Researcher: What surface does this antibody Fv cover on its target, a DUF424 family protein? Numbering is sequential along each chain.

Target: MILTKVHVVNGRKLVAICDEELIGKKFEENDLQLDLTGSFYKGEQVNEEELKKLLENAYVVNFAGKESVEFGIKNSFIKKENVLTVSGVPHAQAFVME

Starting design: VH: QVQLKESGPGLVAPSQSLSITCTVSGFREVNSKDNWVRQPPGKGLEWLGMISVRGDTYYNSALKSRLSISKDNSKSQVFLKMNSLHTDDTARYYCARLVHFRITYWGQGTTLTVSS VL: DIQMTQSPASLSASVGETVTITCRASGNKIGFVAWYQQKQGKSPQLLVYYASNLEDGVPSRFSGSGSGTQYSLKINSLQPEDFGSYYCQHQSRYPSTFGGGTKLEIK

Co-folded model of the target and the binder:
Amino acid sequence: MILTKVHVVNGRKLVAICDEELIGKKFEENDLQLDLTGSFYKGEQVNEEELKKLLENAYVVNFAGKESVEFGIKNSFIKKENVLTVSGVPHAQAFVME
Amino acid sequence: QVQLKESGPGLVAPSQSLSITCTVSGFREVNSKDNWVRQPPGKGLEWLGMISVRGDTYYNSALKSRLSISKDNSKSQVFLKMNSLHTDDTARYYCARLVHFRITYWGQGTTLTVSS
Amino acid sequence: DIQMTQSPASLSASVGETVTITCRASGNKIGFVAWYQQKQGKSPQLLVYYASNLEDGVPSRFSGSGSGTQYSLKINSLQPEDFGSYYCQHQSRYPSTFGGGTKLEIK
């Protein structure tokens, strides 16, 4: 399942989506880390229709985990070439609105 | 816990090339971006460019033809190279790390003097 | 490219006064706006991120505001340690640019 956290910053939405099973974990590979232990990704489930609308109106979106990144690619928020992995966990970031 | 330190040649002649190394301690968050910024004596800050974890680079448009930013992840180092130096390139050069959409970490900077 | 026009270029004020420094972006396709303080001979220090959020440890007499193309840094009840230079920056959209700076001198 995908969790969604909305951060409103100066009237703009900074959205973080993350696979539920990854919350509270930290992944490290060489000098690189993906830290999911903080509150940035601790969101709630939203239905898929609501999530698509939310991301379309976001200023920037962070995607962490296989399901979250695949959702972003499927709905054309991110390109596959812009995805990074840390210990097999994918992550991407996209600016959506100007 | 993240610390950045610049090292470079200090003094170079005009028309030569500059190479400055930023050595970074601590883990690098996957969405971090390393920036280069310079400041001529008595003047303001000028953004030079950045490199992402993935290796994407962006440069100051006016200087792009002379700049190259690269990295060596195995040594936790980021490099700035600038060709065709002239005296107006005299400045303090900083590396700075953007994490979570803000630049919190700055090195102390290293001074470059371009003089014959 | 987006330019940040910062004003004033220099400012003299007395301890206890309130001052405001402004930045105007030449377009609205910018990332996040930050404000930095730089003391003579030191590296810049982040004061404000996301236009209005104070960095941890920054005194509450500092505040940032603005949206779109207009941004401000306000310093209430100016203290002797506040003199130095101040810079705005738009970042996270590239190329990034700094404002021209404001040198704040205490009378």

Modeller: Mostly strands and adjoining loops. Heavy-chain CDR-H1 pairs backbone to backbone with target Asp31 and Gln33, CDR-H3 covers target Leu14 and Val60, and the light chain reaches target Tyr59 and Glu98. All structures and binding effects here are computed, not measured.

Researcher: Take heavy-chain Asn31 to Thr and Leu98 to Ser. The asparagine grazes target Asn62, His91 and Gln93; the leucine has no steady contact. Is this likely to hurt binding?

Modeller: No, it should help, and this becomes the reference, the design further swaps build on. Both positions keep their marginal roles, so their contacts don't explain the gain.

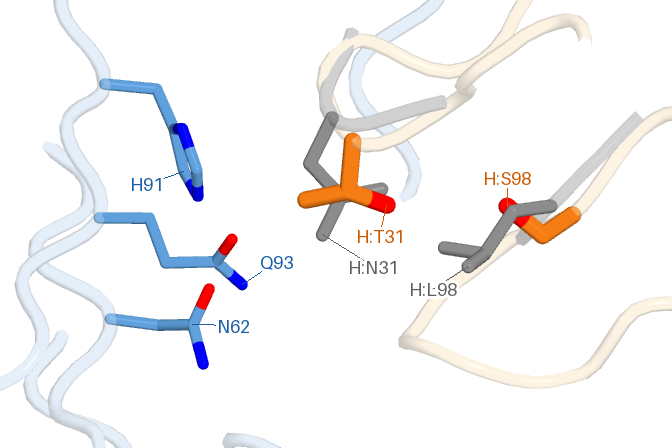
Heavy-chain Asn31 to Thr and Leu98 to Ser, with old side chains gray, new ones orange, and target Asn62, His91 and Gln93 blue. Each close-up shows one of several predicted models, with close polar atoms joined by dashes; the discussion ignores those that don't recur across predictions.

Researcher: Heavy-chain Arg28 salt-bridges target Asp31, while heavy-chain Arg102 has no lasting partner. Is binding lost with both swapped to Lys?

Modeller: No, a gain is predicted, and both swaps stay. Heavy-chain Lys28 keeps the backbone pairing without the salt bridge, suggesting that bridge is dispensable.

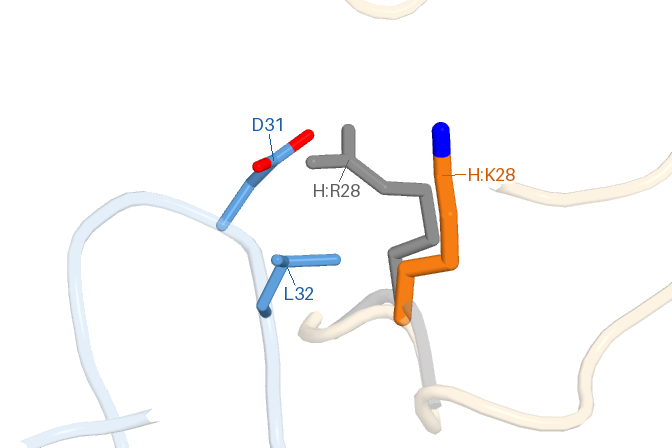
Heavy-chain Arg28 to Lys beside target Asp31 and Leu32.

Researcher: Does heavy-chain Phe27 to Asn with light-chain Phe32 to Trp outperform the reference? The first ring rests against target Glu28, Asp31 and Gln33, the second against target Val9, Leu14 and Tyr59.

Modeller: No, it is predicted to underperform badly. The asparagine hydrogen-bonds to target Glu28 and Gln33, and the tryptophan adds target Val60. Exposed hydrogen bonds may poorly replace aromatic packing.

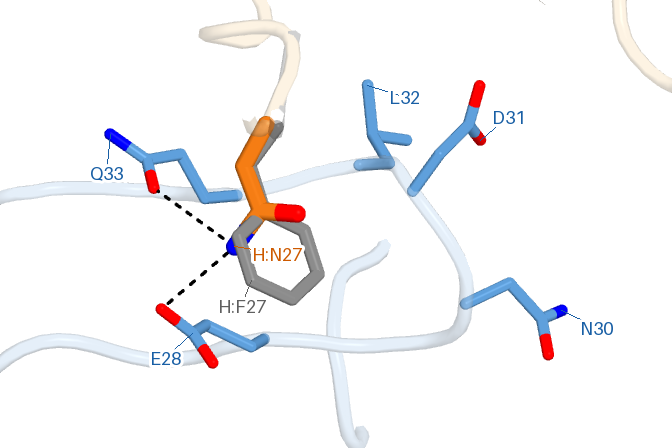
Heavy-chain Phe27 to Asn beside target Glu28, Asp31 and Gln33.

Researcher: Classify the effect on binding of heavy-chain Phe27 to Asn paired with light-chain Gly31 to Asn. The glycine brushes target Val9 and Asn10.

Modeller: Greatly decreased, in the prediction, although the heavy-chain asparagine bonds to target Glu28 and the light-chain one to target Tyr59. Both rounds remove heavy-chain Phe27, making that the likely cause.

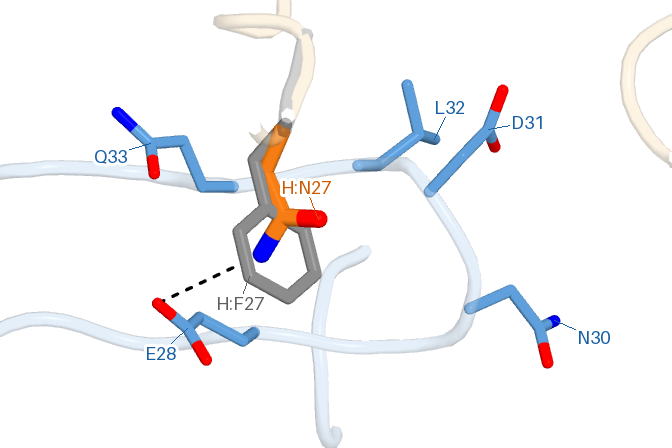
Heavy-chain Phe27 to Asn near target Glu28, Asn30 and Gln33.

Researcher: Would heavy-chain His100 to Leu and light-chain Lys29 to Ile hurt the interaction? The histidine lies against target Phe40; the lysine skims target Arg12.

Modeller: Yes, severe harm is expected. The leucine still meets target Phe40, but the isoleucine finds no steady partner, and light-chain Arg93 leaves target Phe95. Either swap could be responsible.

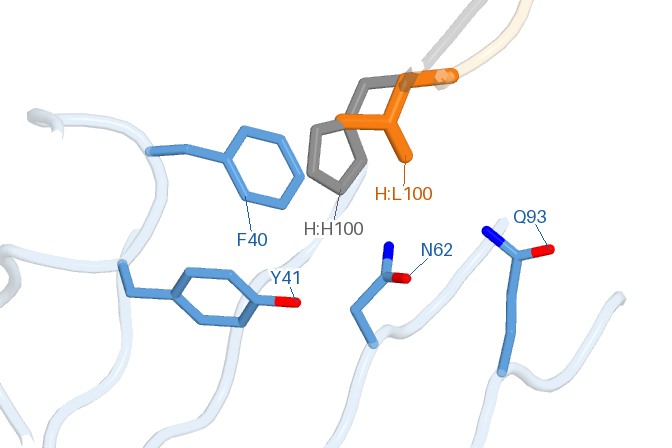
Heavy-chain His100 to Leu beside target Phe40 and Tyr41.

Researcher: Is binding lost with heavy-chain Lys28 to Arg, heavy-chain Ser52 to Asn and light-chain Ile30 to Pro? The lysine pairs with the target backbone and touches target Leu32, the serine lacks stable contacts, and the isoleucine grazes target Asn10 and Arg12.

Modeller: Yes, predicted binding declines. The arginine regains its salt bridge but leaves target Leu32, and the other two contact little. Restoring that bridge apparently guarantees nothing.

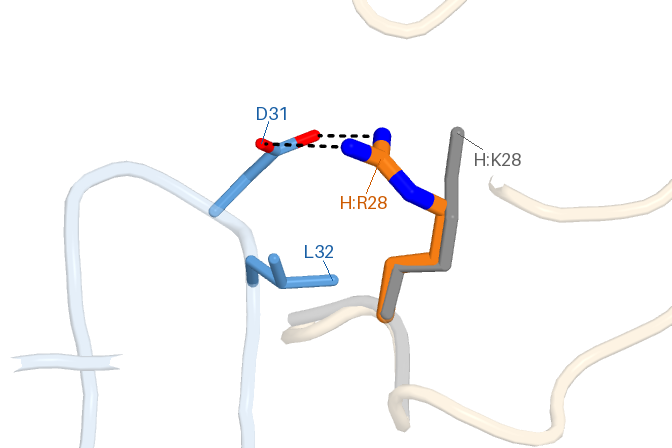
Heavy-chain Lys28 to Arg beside target Asp31 and Leu32.

Researcher: Does heavy-chain Thr31 to Ser with light-chain Ile30 to Arg beat the reference? The threonine brushes target Asn62, His91 and Gln93, the isoleucine target Asn10 and Arg12.

Modeller: No, modelled binding is weaker. The serine loses target Gln93. The arginine reaches target Tyr59, Met97 and Glu98, but sits near target Arg12, where like charges may repel.

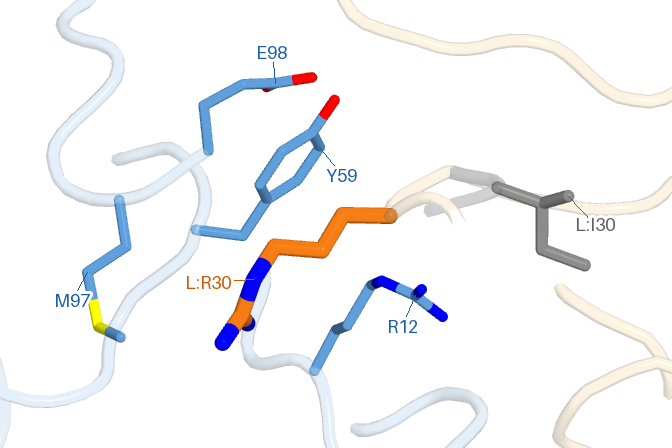
Light-chain Ile30 to Arg near target Arg12 and Glu98, with the old binder laid onto the new pose.

Researcher: Classify heavy-chain Val30 to Ala with light-chain Tyr50 to Leu and Arg93 to Met. The valine pairs with target Gln33 and touches target His91; the others meet target Val9 and Phe95, respectively.

Modeller: Predicted binding is sharply decreased. No reliable pose emerges, so lost packing is only a guess.

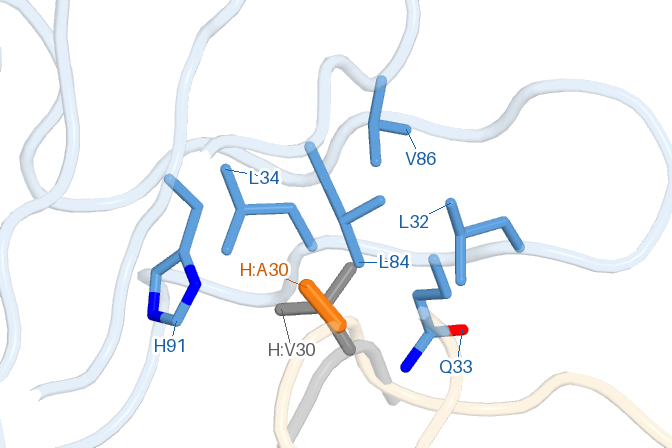
Heavy-chain Val30 to Ala near target Gln33, Leu34 and His91.

Researcher: At two of those same contacts, would heavy-chain Val30 to Phe and light-chain Arg93 to Ile hurt?

Modeller: Yes, a large loss is predicted, and the placement is uncertain. The ring may crowd the backbone pairing, though both rounds also remove light-chain Arg93.

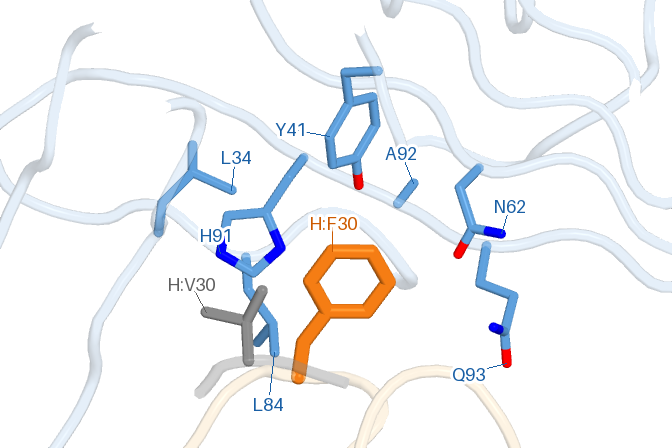
Heavy-chain Val30 to Phe near target Leu34, Leu84 and His91.

Researcher: Is binding lost with heavy-chain Glu29 to Val plus light-chain Ile30 to Asn and Gly31 to Arg? The glutamate hydrogen-bonds to target Gln33 and Asp35; the others skim the area around target Asn10.

Modeller: Yes, computed binding falls steeply. Without a trustworthy pose, contacts cannot say why.

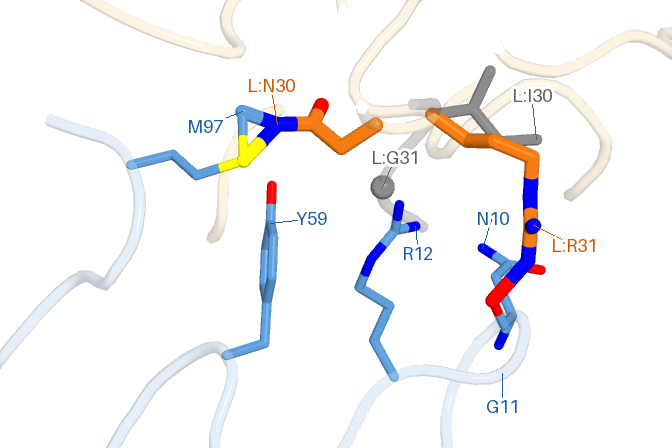
Light-chain Gly31 to Arg and Ile30 to Asn near target Asn10, Arg12 and Tyr59.

Researcher: Do heavy-chain Thr31 to Phe, Tyr58 to Asp and His100 to Pro outperform the reference? The threonine grazes target His91 and its neighbours, the tyrosine has no steady partner, and the histidine meets target Phe40.

Modeller: No, they are predicted to fall far short. The phenylalanine presses against target Asn62, His91, Ala92 and Gln93, but the proline leaves target Phe40 and may distort CDR-H3.

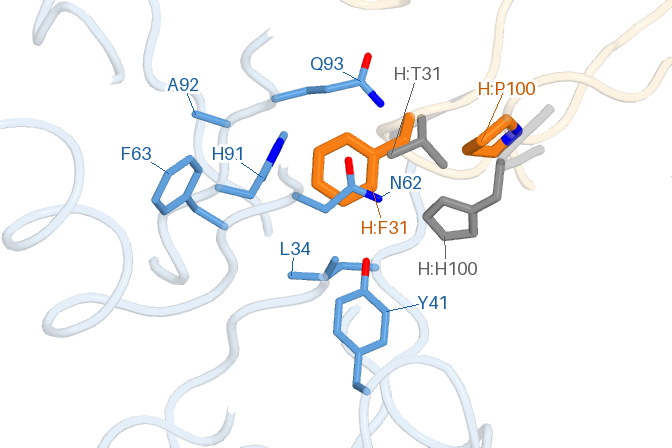
Heavy-chain Thr31 to Phe and His100 to Pro near target Asn62, His91 and Gln93.

Researcher: Classify light-chain Ile30 to Pro, Ser92 to Asn and Pro95 to Ser. The isoleucine brushes target Asn10 and Arg12, the serine brushes target Tyr59, and the old proline has no regular contact.

Modeller: Predicted binding is increased, making this the reference. Light-chain Pro30 settles against target Arg12, Tyr59 and Glu98. Salt bridges join heavy-chain Lys28 to target Asp31 and light-chain Arg93 to target Glu98. Proline may stiffen CDR-L1 usefully, but it also appears in a losing combination, so credit is uncertain.

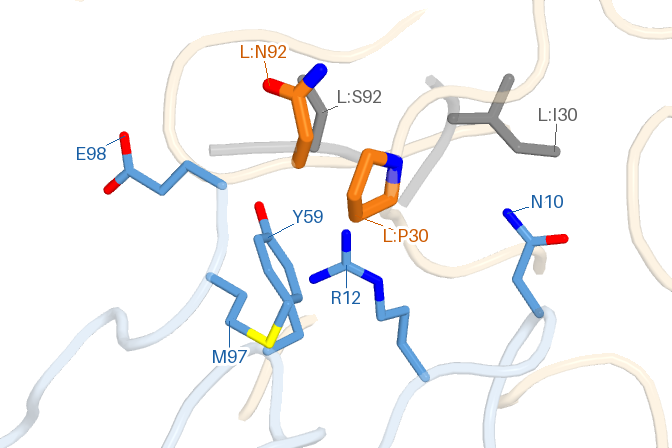
Light-chain Ile30 to Pro and Ser92 to Asn near target Tyr59 and Glu98, with the old binder laid onto the new pose.

Researcher: Would light-chain Pro30 to Asp, replacing that packing ring, hurt alongside heavy-chain Val30 to Lys at target Gln33 and His91?

Modeller: Yes, the expected loss is large, with no dependable pose. Burying charge at either packing site could be costly.

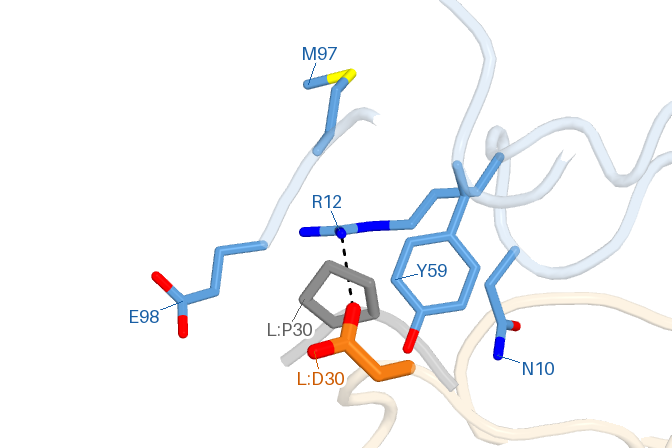
Light-chain Pro30 to Asp near target Arg12, Tyr59 and Glu98.

Researcher: Is binding lost with heavy-chain Val53 to Leu, His100 to Arg and Phe101 to Tyr? The valine touches target Leu32, the histidine target Phe40, and the phenylalanine target Val60 and Phe95.

Modeller: No, predicted binding improves, and all three enter the reference. The arginine keeps target Phe40 and bonds to the backbone of target Asp35. The tyrosine covers target Leu14 and Val60 while hydrogen-bonding to target Asn62 and Gln93. These additions plausibly outweigh the leucine's faint contact and the hydrogen bonds heavy-chain Glu29 loses.

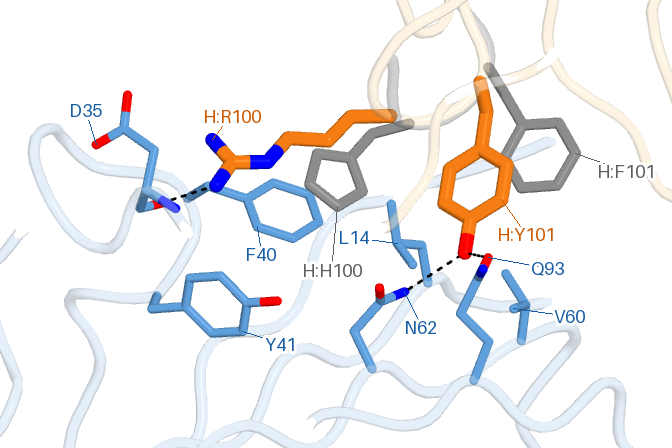
Heavy-chain Phe101 to Tyr and His100 to Arg near target Asp35, Phe40, Asn62 and Gln93.

Researcher: Does heavy-chain Val30 to Met with light-chain Arg93 to Lys outperform that? The valine now nestles against target Leu34, Leu84 and His91; the arginine engages target Tyr59, Phe95 and Glu98.

Modeller: No, it is predicted to underperform. The methionine adds target Val86, while the lysine keeps the salt bridge but loses the backbone hydrogen bond with target Tyr59. That loss, or methionine's flexibility, may outweigh the extra packing.

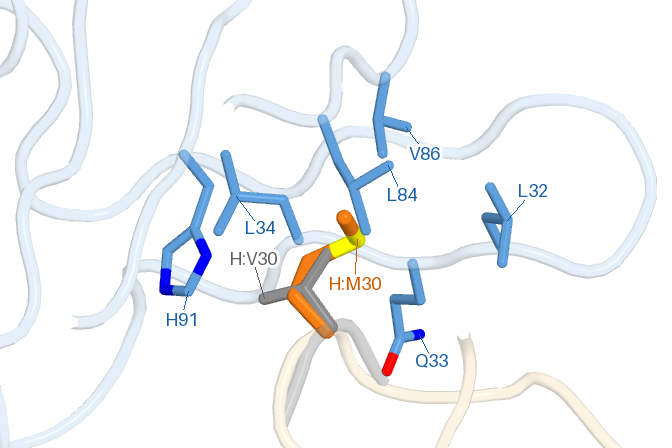
Heavy-chain Val30 to Met near target Leu34, Leu84 and Val86.

Researcher: Classify heavy-chain Arg54 to Tyr and Tyr101 to Asn. The arginine bonds to the backbone of target Glu81; the old tyrosine spans target Leu14, Val60, Asn62 and Gln93.

Modeller: Modelled binding is decreased. The new tyrosine bonds to the backbone of target Asn82, while the asparagine keeps only target Gln93. Uncovering the hydrophobic patch is probably costly.

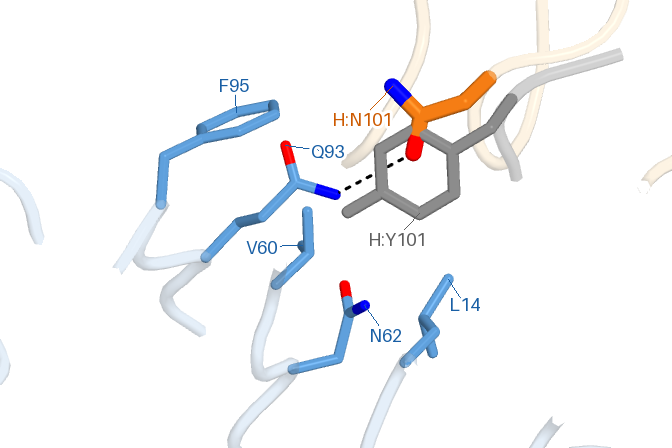
Heavy-chain Tyr101 to Asn near target Leu14, Val60 and Gln93.

Researcher: Would light-chain Pro30 to Val and Tyr94 to Phe hurt? The proline rests on target Tyr59; the tyrosine hydrogen-bonds to target Glu98.

Modeller: Yes, weaker binding is expected. The valine touches target Arg12 and Tyr59, and the phenylalanine meets target Glu98 without the hydrogen bond. The missing hydroxyl or a looser loop could explain it.

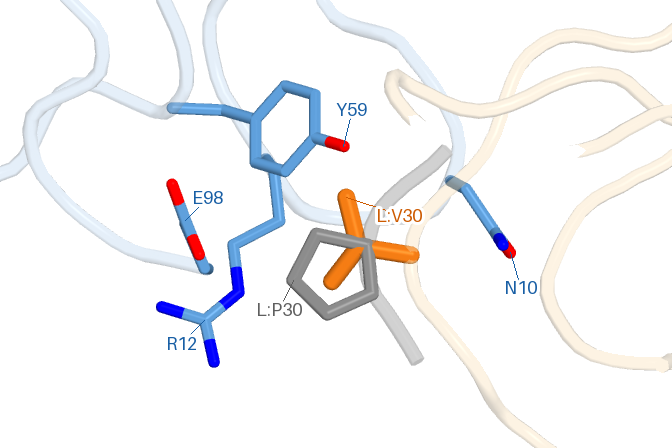
Light-chain Pro30 to Val near target Arg12 and Tyr59.

Researcher: Which design is best overall?

Modeller: The reference that introduces heavy-chain Leu53, Arg100 and Tyr101. It has a confidently modelled interface and is predicted to bind far better than the start.

Final design: VH: QVQLKESGPGLVAPSQSLSITCTVSGFKEVTSKDNWVRQPPGKGLEWLGMISLRGDTYYNSALKSRLSISKDNSKSQVFLKMNSLHTDDTARYYCARSVRYKITYWGQGTTLTVSS VL: DIQMTQSPASLSASVGETVTITCRASGNKPGFVAWYQQKQGKSPQLLVYYASNLEDGVPSRFSGSGSGTQYSLKINSLQPEDFGSYYCQHQNRYSSTFGGGTKLEIK

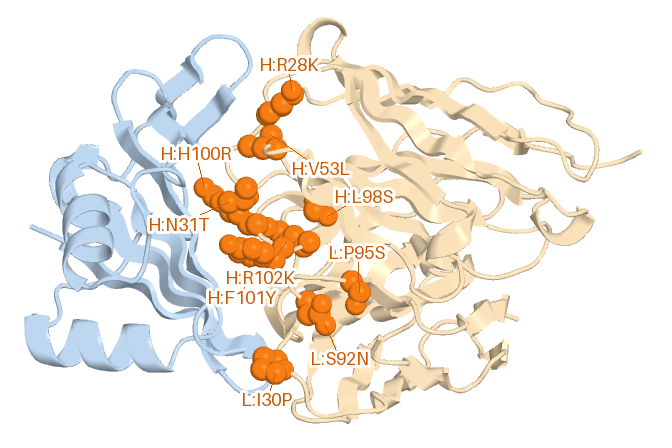
The final complex, target pale blue and binder pale orange, with side chains that differ from the start as orange spheres.

Researcher: What does this target want from a binder?

Modeller: The predictions favor backbone pairing with target Asp31 and Gln33, supported by an aromatic ring at heavy-chain 27 and a compact, branched valine at heavy-chain 30. In CDR-H3, they favor side chains that both pack and hydrogen-bond: heavy-chain Arg100 at target Phe40 and Asp35, and heavy-chain Tyr101 across target Leu14, Val60, Asn62 and Gln93. Around target Tyr59 and Glu98, they favor light-chain Pro30, Arg93 and Tyr94, offering rigidity, positive charge and a hydroxyl.

They disfavor designs that remove those aromatic rings, resize or charge heavy-chain 30, charge light-chain 30, or put Leu or Pro at heavy-chain 100. Because the swaps come in groups, each preference remains an inference.